Our target is the sulfur carrier subunit of molybdopterin synthase from Rhodospirillales, a small protein that helps make the molybdenum cofactor. The site is a largely hydrophobic patch of strands, together with the neighboring loops and the C-terminal tail. Every structure and outcome here comes from computation, with no experiment behind it.

The target sequence: MMKVTVKLIAMDPFAPPGFDGNGVGAFTLADGASLEDLITQLKLPDGIGEAYMTMLNEDAVPIAGRADVPLSDGDEITVFPAIKGGR

The starting design, a minibinder of 67 residues: EPPIDTEALSPRELRIYLKFLQISKPRWIRSNGATPADFLDMVGSPSPDPDRHERDFRAFLAEELAQ

A model of the two together, with the target as the first chain:
Amino acid sequence: MMKVTVKLIAMDPFAPPGFDGNGVGAFTLADGASLEDLITQLKLPDGIGEAYMTMLNEDAVPIAGRADVPLSDGDEITVFPAIKGGR
Amino acid sequence: EPPIDTEALSPRELRIYLKFLQISKPRWIRSNGATPADFLDMVGSPSPDPDRHERDFRAFLAEELAQ
Repeated sequence: MMKVTVKLIAMDPFAPPGFDGNGVGAFTLADGASLEDLITQLKLPDGIGEAYMTMLNEDAVPIAGRADVPLSDGDEITVFPAIKGGR
Repeated sequence: EPPIDTEALSPRELRIYLKFLQISKPRWIRSNGATPADFLDMVGSPSPDPDRHERDFRAFLAEELAQ
């Protein structure tokens, strides 16, 4: 098992259970879990699906690549509103 | 200027964007009532002012990079 920290920025109204008043939560994952597995576990509301972006430690991770990004113990994941440049 | 895309920002620019969100978030969300529609309007979904968030960030980014 590994533990990661998730921070929600500017998403407070949509924070599922597991986050404190600052939008920070700690989550336990099976070894080998991906970023997509974590995002699924968070259960963010369906209506905001592609409107947010994720960052692993200091590296942005595009939606299409989340399943290919393994997590490690102590990783920090940040979720925040995206700006899409016309796509 | 080309449109901003947060997925294309450099690591430094992305950190500035996160700072921008943290500074602007409490007042903006409280003022708007914090609904899912408010969130979609903020993040570039179809809204009455789809460019507002981008314009505010461009100004903030320029000021931060000048320091």

The binder's first helix lies across target I9, M55 and F80, with the acidic D12 and E58 at the edges. Its second helix meets target P13, F14 and P81, while its opening loop and third helix flank I83 in the target's tail. Each trial makes its swaps on the current lead, the best design so far.

The first trial pairs E7D with K25F. Binder E7 rests against target M53 and P62, while K25 touches target A10 and forms a salt bridge with D12. Predicted binding is reduced. The variant cannot be placed reliably, so its contacts are unknown. Phenylalanine offers D12 no polar partner, a plausible cost, though the shorter acid may contribute.

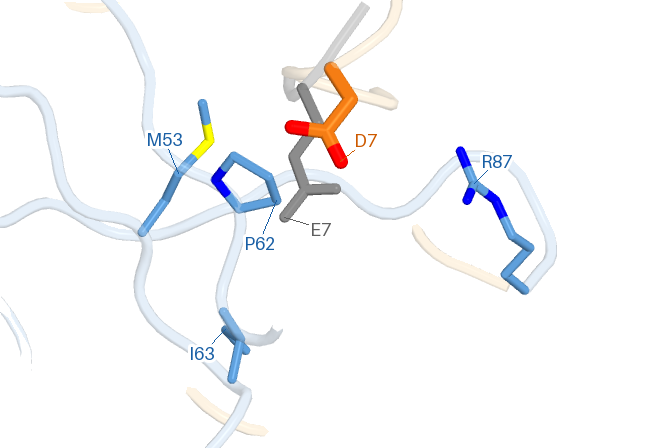
E7D laid onto the earlier design's pose, with the old side chain gray, the new one orange, and target M53, P62 and I63 blue. Dashes in these pictures mark polar contacts in a single prediction; the discussion ignores those that don't recur across predictions.

Next come L14Y and Y17W, both in the first helix. L14 contacts target M55 and F80; Y17 lies against target F80, P81 and I83 and hydrogen bonds to the P81 backbone. Here predicted binding is sharply reduced, and no dependable complex emerges. Both swaps add bulk beside F80, so crowding is one possibility.

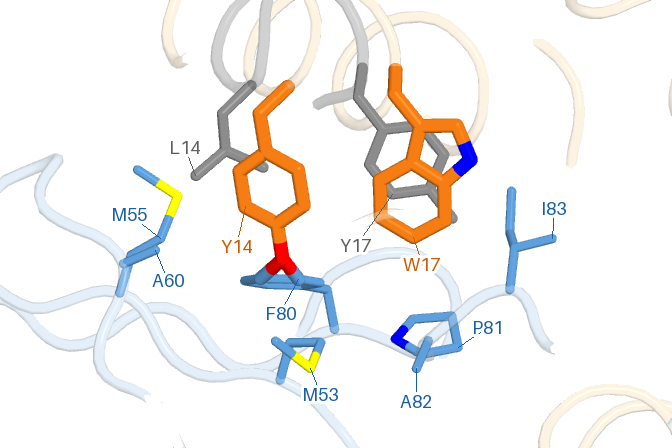
L14Y and Y17W beside target M55, F80, P81 and I83.

Trial three combines E7L and Y17D, replacing the glutamate by target M53 and P62 and the tyrosine over F80, P81 and I83. The pair leaves predicted binding greatly reduced. There is no trustworthy pose to inspect, but trading an aromatic ring for a short, charged group probably suits this hydrophobic surface poorly.

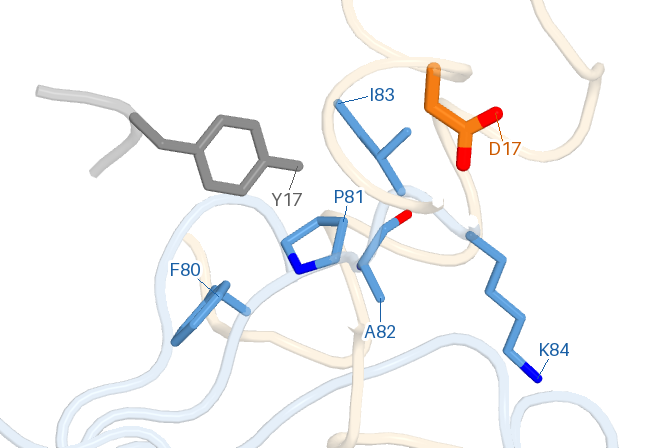
Y17D laid onto the earlier pose, near target F80, P81 and I83.

Now consider Y17L with E54M. The tyrosine and the third-helix glutamate both touch target I83. Predicted binding is reduced, and the binder's placement is uncertain. Leucine is hydrophobic but lacks the ring and the hydroxyl, which suggests that position 17 needs more than a greasy side chain.

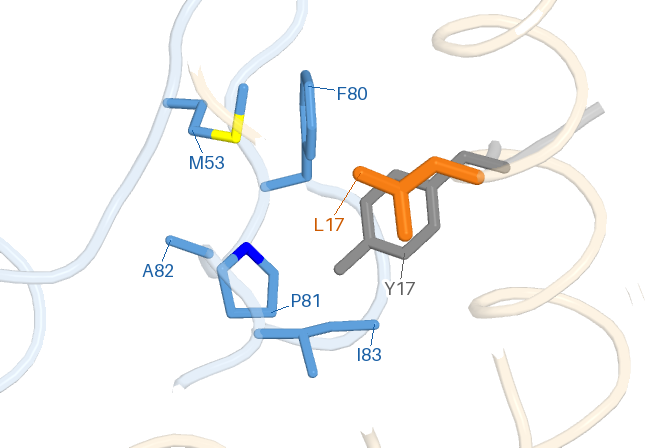
Y17L with target M53, F80, P81 and I83.

The fifth trial makes T6S and K25W. T6 contacts target M53 and I83 and hydrogen bonds to the I83 backbone; K25 supplies the salt bridge to target D12. Predicted binding is essentially unchanged, so the starting design remains the current lead. In a shifted pose, serine still bonds to the I83 backbone, while tryptophan touches target A10 and bonds to the D12 backbone. That new bond may partly replace the salt bridge.

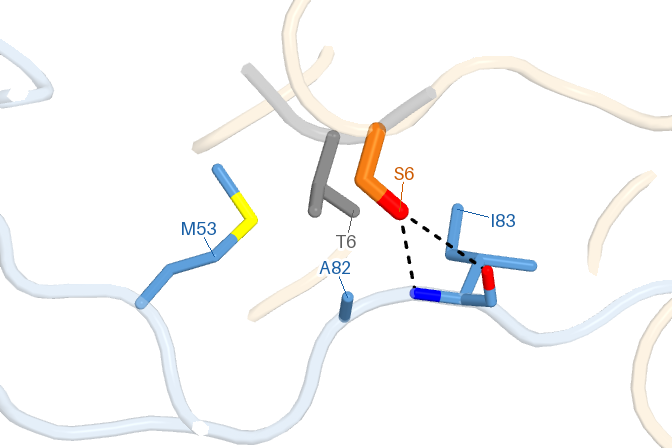
T6S next to target M53, A82 and I83.

Then we have Q22W and K25Q. Q22 only grazes target I9, while K25 reaches target A10 and D12. The result is strongly reduced predicted binding, without a reliable pose. Losing the charge opposite D12 could matter, as could the large ring at position 22, and this trial cannot separate them.

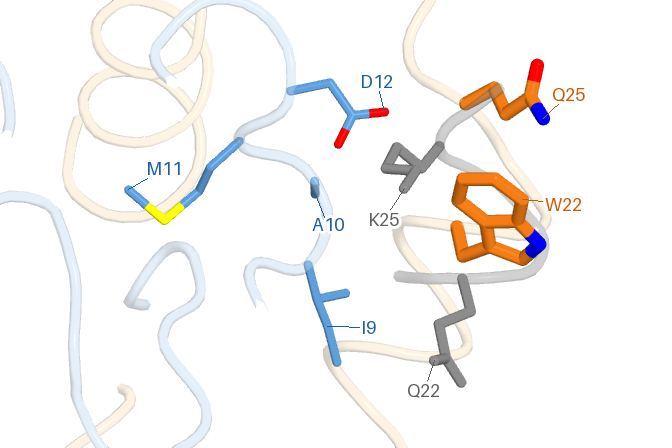
Q22W and K25Q laid onto the earlier pose, by target I9, A10 and D12.

Trial seven brings P3N and L40W. P3 brushes target G85, and L40, in the second helix, leans on target I48. Predicted binding is reduced by a wide margin. The new contacts cannot be established, but tryptophan may be too large here, and removing proline may loosen the opening loop.

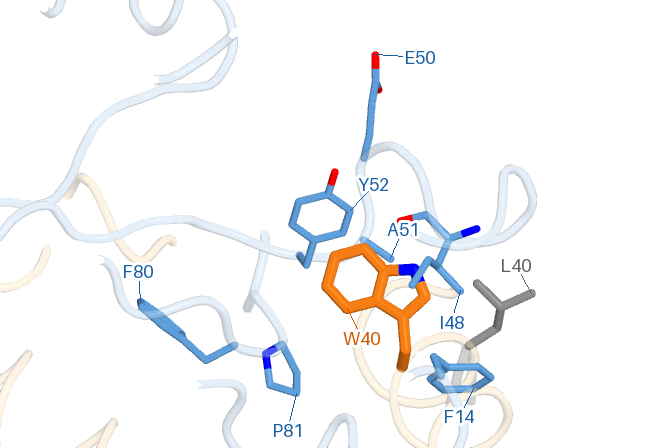
L40W laid onto the earlier pose, among target F14, I48, Y52 and P81.

Back in the first helix, the swaps are P11S and L18V. P11 makes no consistent contact, and L18 sits on target M55 and F80. Predicted binding is improved, and this variant becomes the current lead. The pose shifts: serine touches target D59 and hydrogen bonds to the A60 backbone, while valine meets target I9 and F80. Binder R15 gains contact with target M55 and a bond to the E58 backbone, although T6 loses some of its hold on target I83. A new polar anchor and a smaller hydrophobic residue may together seat the helix better.

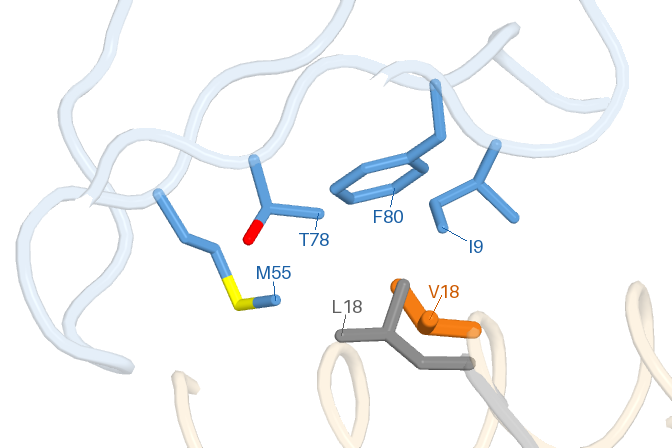
L18V facing target I9, M55, T78 and F80.

On that background come G44T and H53F. G44 lightly touches target G49, E50, A82 and K84, and H53 now only skims target I83. With these swaps predicted binding is improved, so both are carried forward. Threonine makes only glancing contacts, while phenylalanine settles against I83. Binder Y17 regains its bond to the target P81 backbone, and L40 leaves target I48. Better hydrophobic cover for I83 is a reasonable explanation, though neither swap is tested alone.

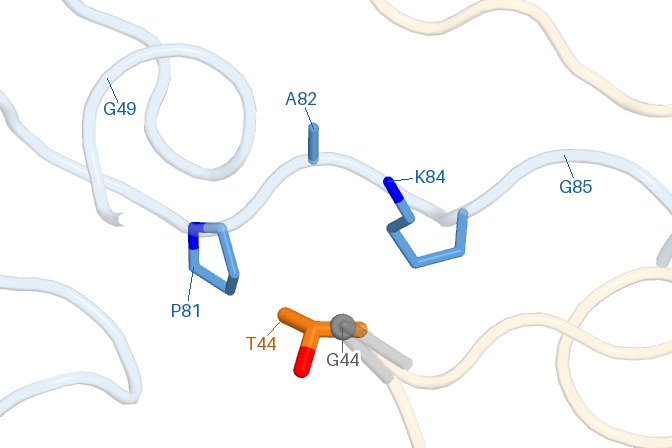
G44T near target G49, P81, A82 and K84.

The tenth trial joins Y17N to D49L. Y17 has its ring against target F80 and I83 and its bond to P81; D49 has no lasting contact. Predicted binding is heavily reduced. Asparagine still touches F80 and I83 but bonds to the I83 backbone, while binder T6 loses its own bond there and I4 loses that residue too. Leucine merely grazes I83. The small amide seems unable to hold the tail as tyrosine does.

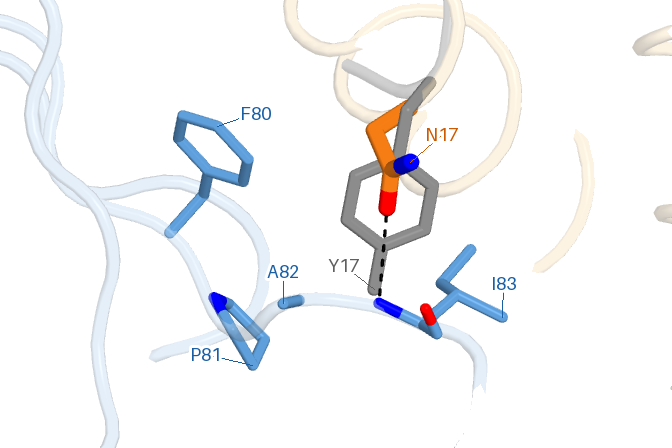
Y17N against target F80, P81, A82 and I83.

What about V43L with D51P? V43 contacts target P81, and D51, in the third helix, has no regular partner on the target. We find predicted binding reduced. Leucine keeps the P81 contact and proline gains none, so the contacts do not explain the result. Proline might disturb its helix.

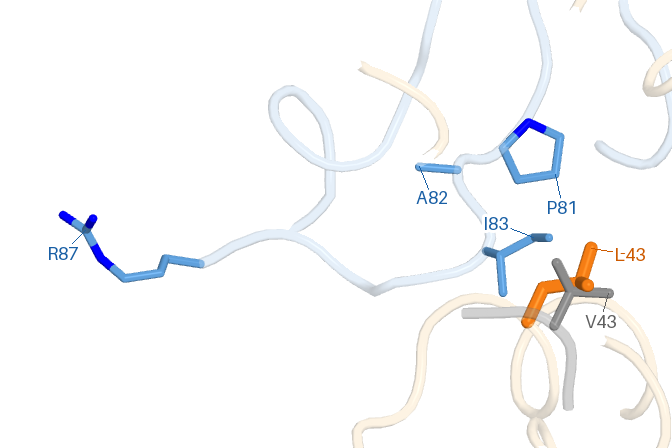
V43L beside target P81, A82 and I83.

Trial twelve makes K25H and A37Y. K25 touches target A10 and pairs with D12, while A37 sits against target P13. This combination gives sharply reduced predicted binding. Histidine keeps A10 but loses the salt bridge, with no backbone bond of the kind tryptophan made, and tyrosine fails to keep P13. Either loss could weaken the hold on this target loop.

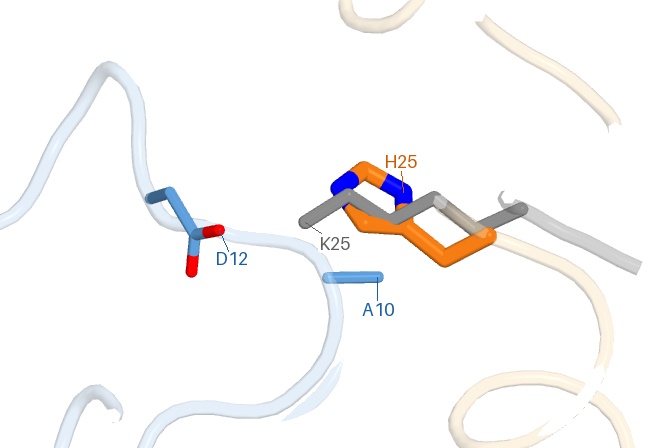
K25H opposite target A10 and D12.

We turn to E7I and Y17V. E7 rests on target M53, and Y17 spans target F80, P81 and I83. Predicted binding is greatly reduced. Isoleucine only brushes target E50 and M53, and valine retains F80 but loses I83 and the P81 bond. Insufficient reach at position 17 is a likely cause, although the loop swap may share the blame.

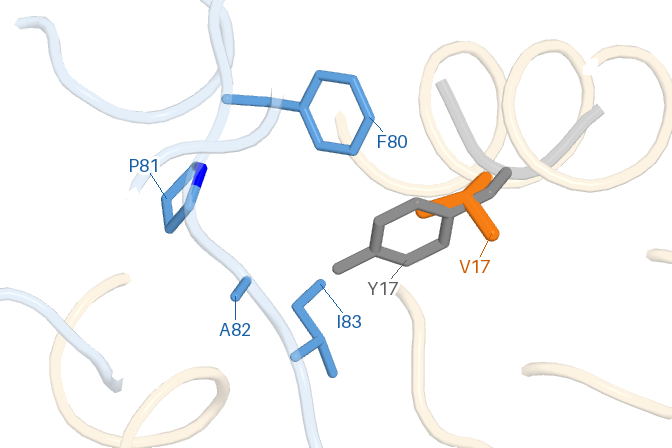
Y17V with target F80, P81 and I83.

The next swaps are S47Q and P50S, in the loop before the third helix and near that helix's start. Neither old residue touches the target consistently. Predicted binding is about the same, and the current lead stays. Serine reaches target K84 while glutamine finds no steady partner; apparently that added contact is worth little.

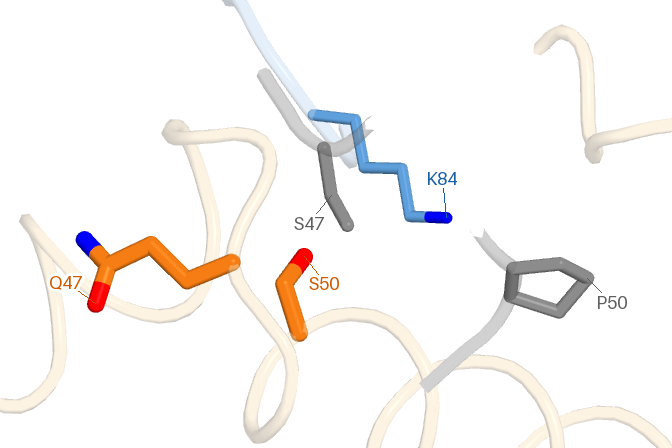
P50S and S47Q with target K84, the old binder laid onto the new pose.

In trial fifteen, P36V accompanies F53V. P36 lies against target P13, and F53 against target I83. Predicted binding is much reduced. Each valine keeps its predecessor's partner, so the contacts offer no clear explanation. Valine may cover I83 less fully than a ring, or proline may help shape the start of the second helix.

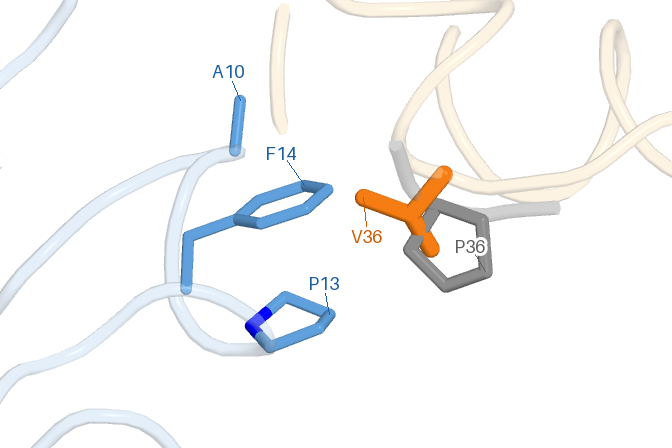
P36V near target A10, P13 and F14.

Now take S11P and P50R. S11 hydrogen bonds to the target A60 backbone, and P50 has no stable contact. The outcome is reduced predicted binding. The restored proline loses that bond and only skims target E58, while arginine just brushes target I83 and K84. This fits a useful role for serine 11, though arginine could carry its own cost.

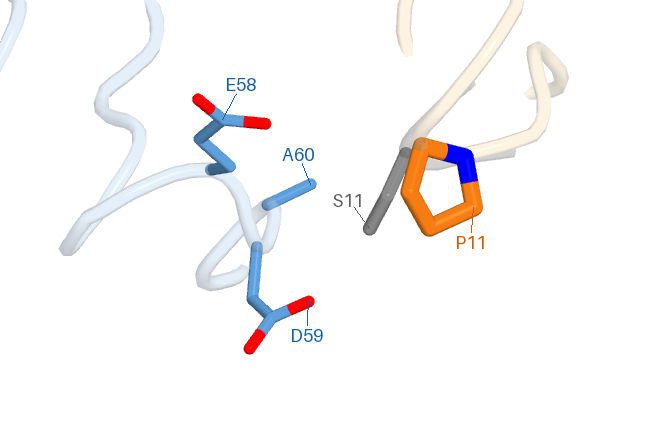
S11P beside target E58, D59 and A60.

Trial seventeen places P50Q and E54Q in the third helix. P50 has no steady partner, and E54 makes only faint contact with target I83 and R87. Predicted binding is improved, and both swaps enter the current lead. Both glutamines lie against I83, and Q50 hydrogen bonds to the target K84 backbone. Binder T6 and V43 also gain contact with I83, and P46 with target G86. Together the swaps appear to enclose the tail more completely.

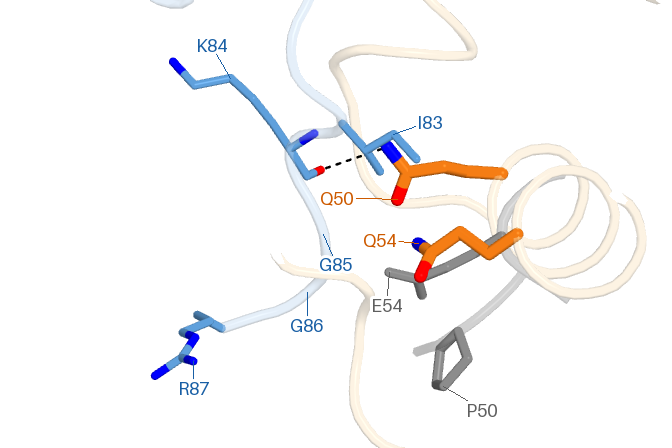
E54Q and P50Q along the target's tail, from I83 to R87.

From there come E7S and F53E. E7 now only grazes target M53 and I63, while F53 presses against target I83. Predicted binding is severely reduced. Serine hardly reaches M53, glutamate has no consistent contact, and the pose shifts, separating binder I4 from target I83, L21 from target P81 and K25 from target A10. A charge probably cannot replace the ring beside the hydrophobic I83.

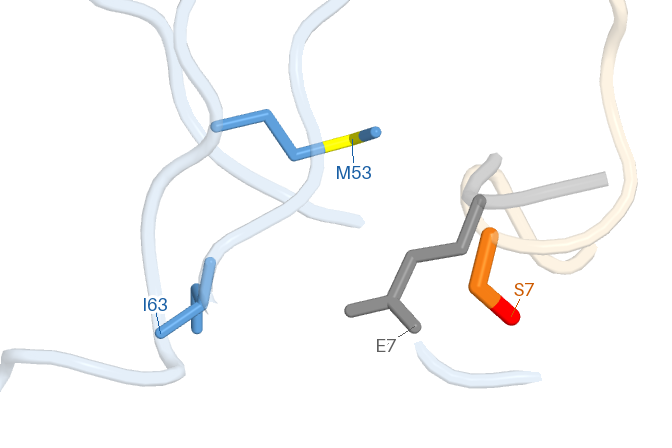
E7S near target M53 and I63.

The best design overall is therefore the one from trial seventeen, carrying P11S, L18V, G44T, P50Q, H53F and E54Q. Its predicted binding is greatly improved over the start, and its interface is modelled with confidence.

Its sequence: EPPIDTEALSSRELRIYVKFLQISKPRWIRSNGATPADFLDMVTSPSPDQDRFQRDFRAFLAEELAQ

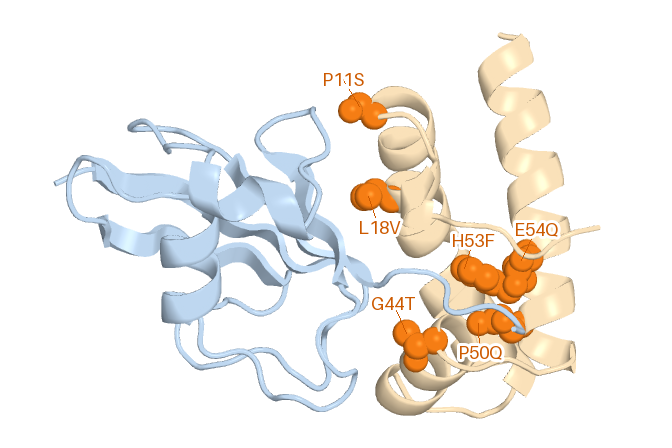
The whole final complex, with the target pale blue, the binder pale orange, and side chains that differ from the start as orange spheres.

So what does this target want? Because the swaps come in pairs, individual preferences remain inferences. Along the first helix, the predictions favor hydrophobic side chains of moderate size, binder L14, V18 and L21, around target F80. They also favor tyrosine at 17, whose ring covers target F80 and I83 while it bonds to the P81 backbone. At the edges they favor polar partners: serine at 11 for the target A60 backbone, arginine at 15 for target E58, and lysine at 25 for target D12, although tryptophan with a backbone bond is tolerated there in one pairing.

In the second helix, the favored design keeps P36, A37 and L40 against target P13, and V43 against target P81 and I83. Around the tail, the predictions favor enclosing I83 with binder I4, T6, phenylalanine at 53 and neutral glutamines at 50 and 54, supported by hydrogen bonds to the target backbone. They disfavor variants that replace tyrosine 17, put a small or acidic residue at 53, lose the polar link to target D12, return proline to 11, or bring large aromatic rings to 14, 22, 37 or 40.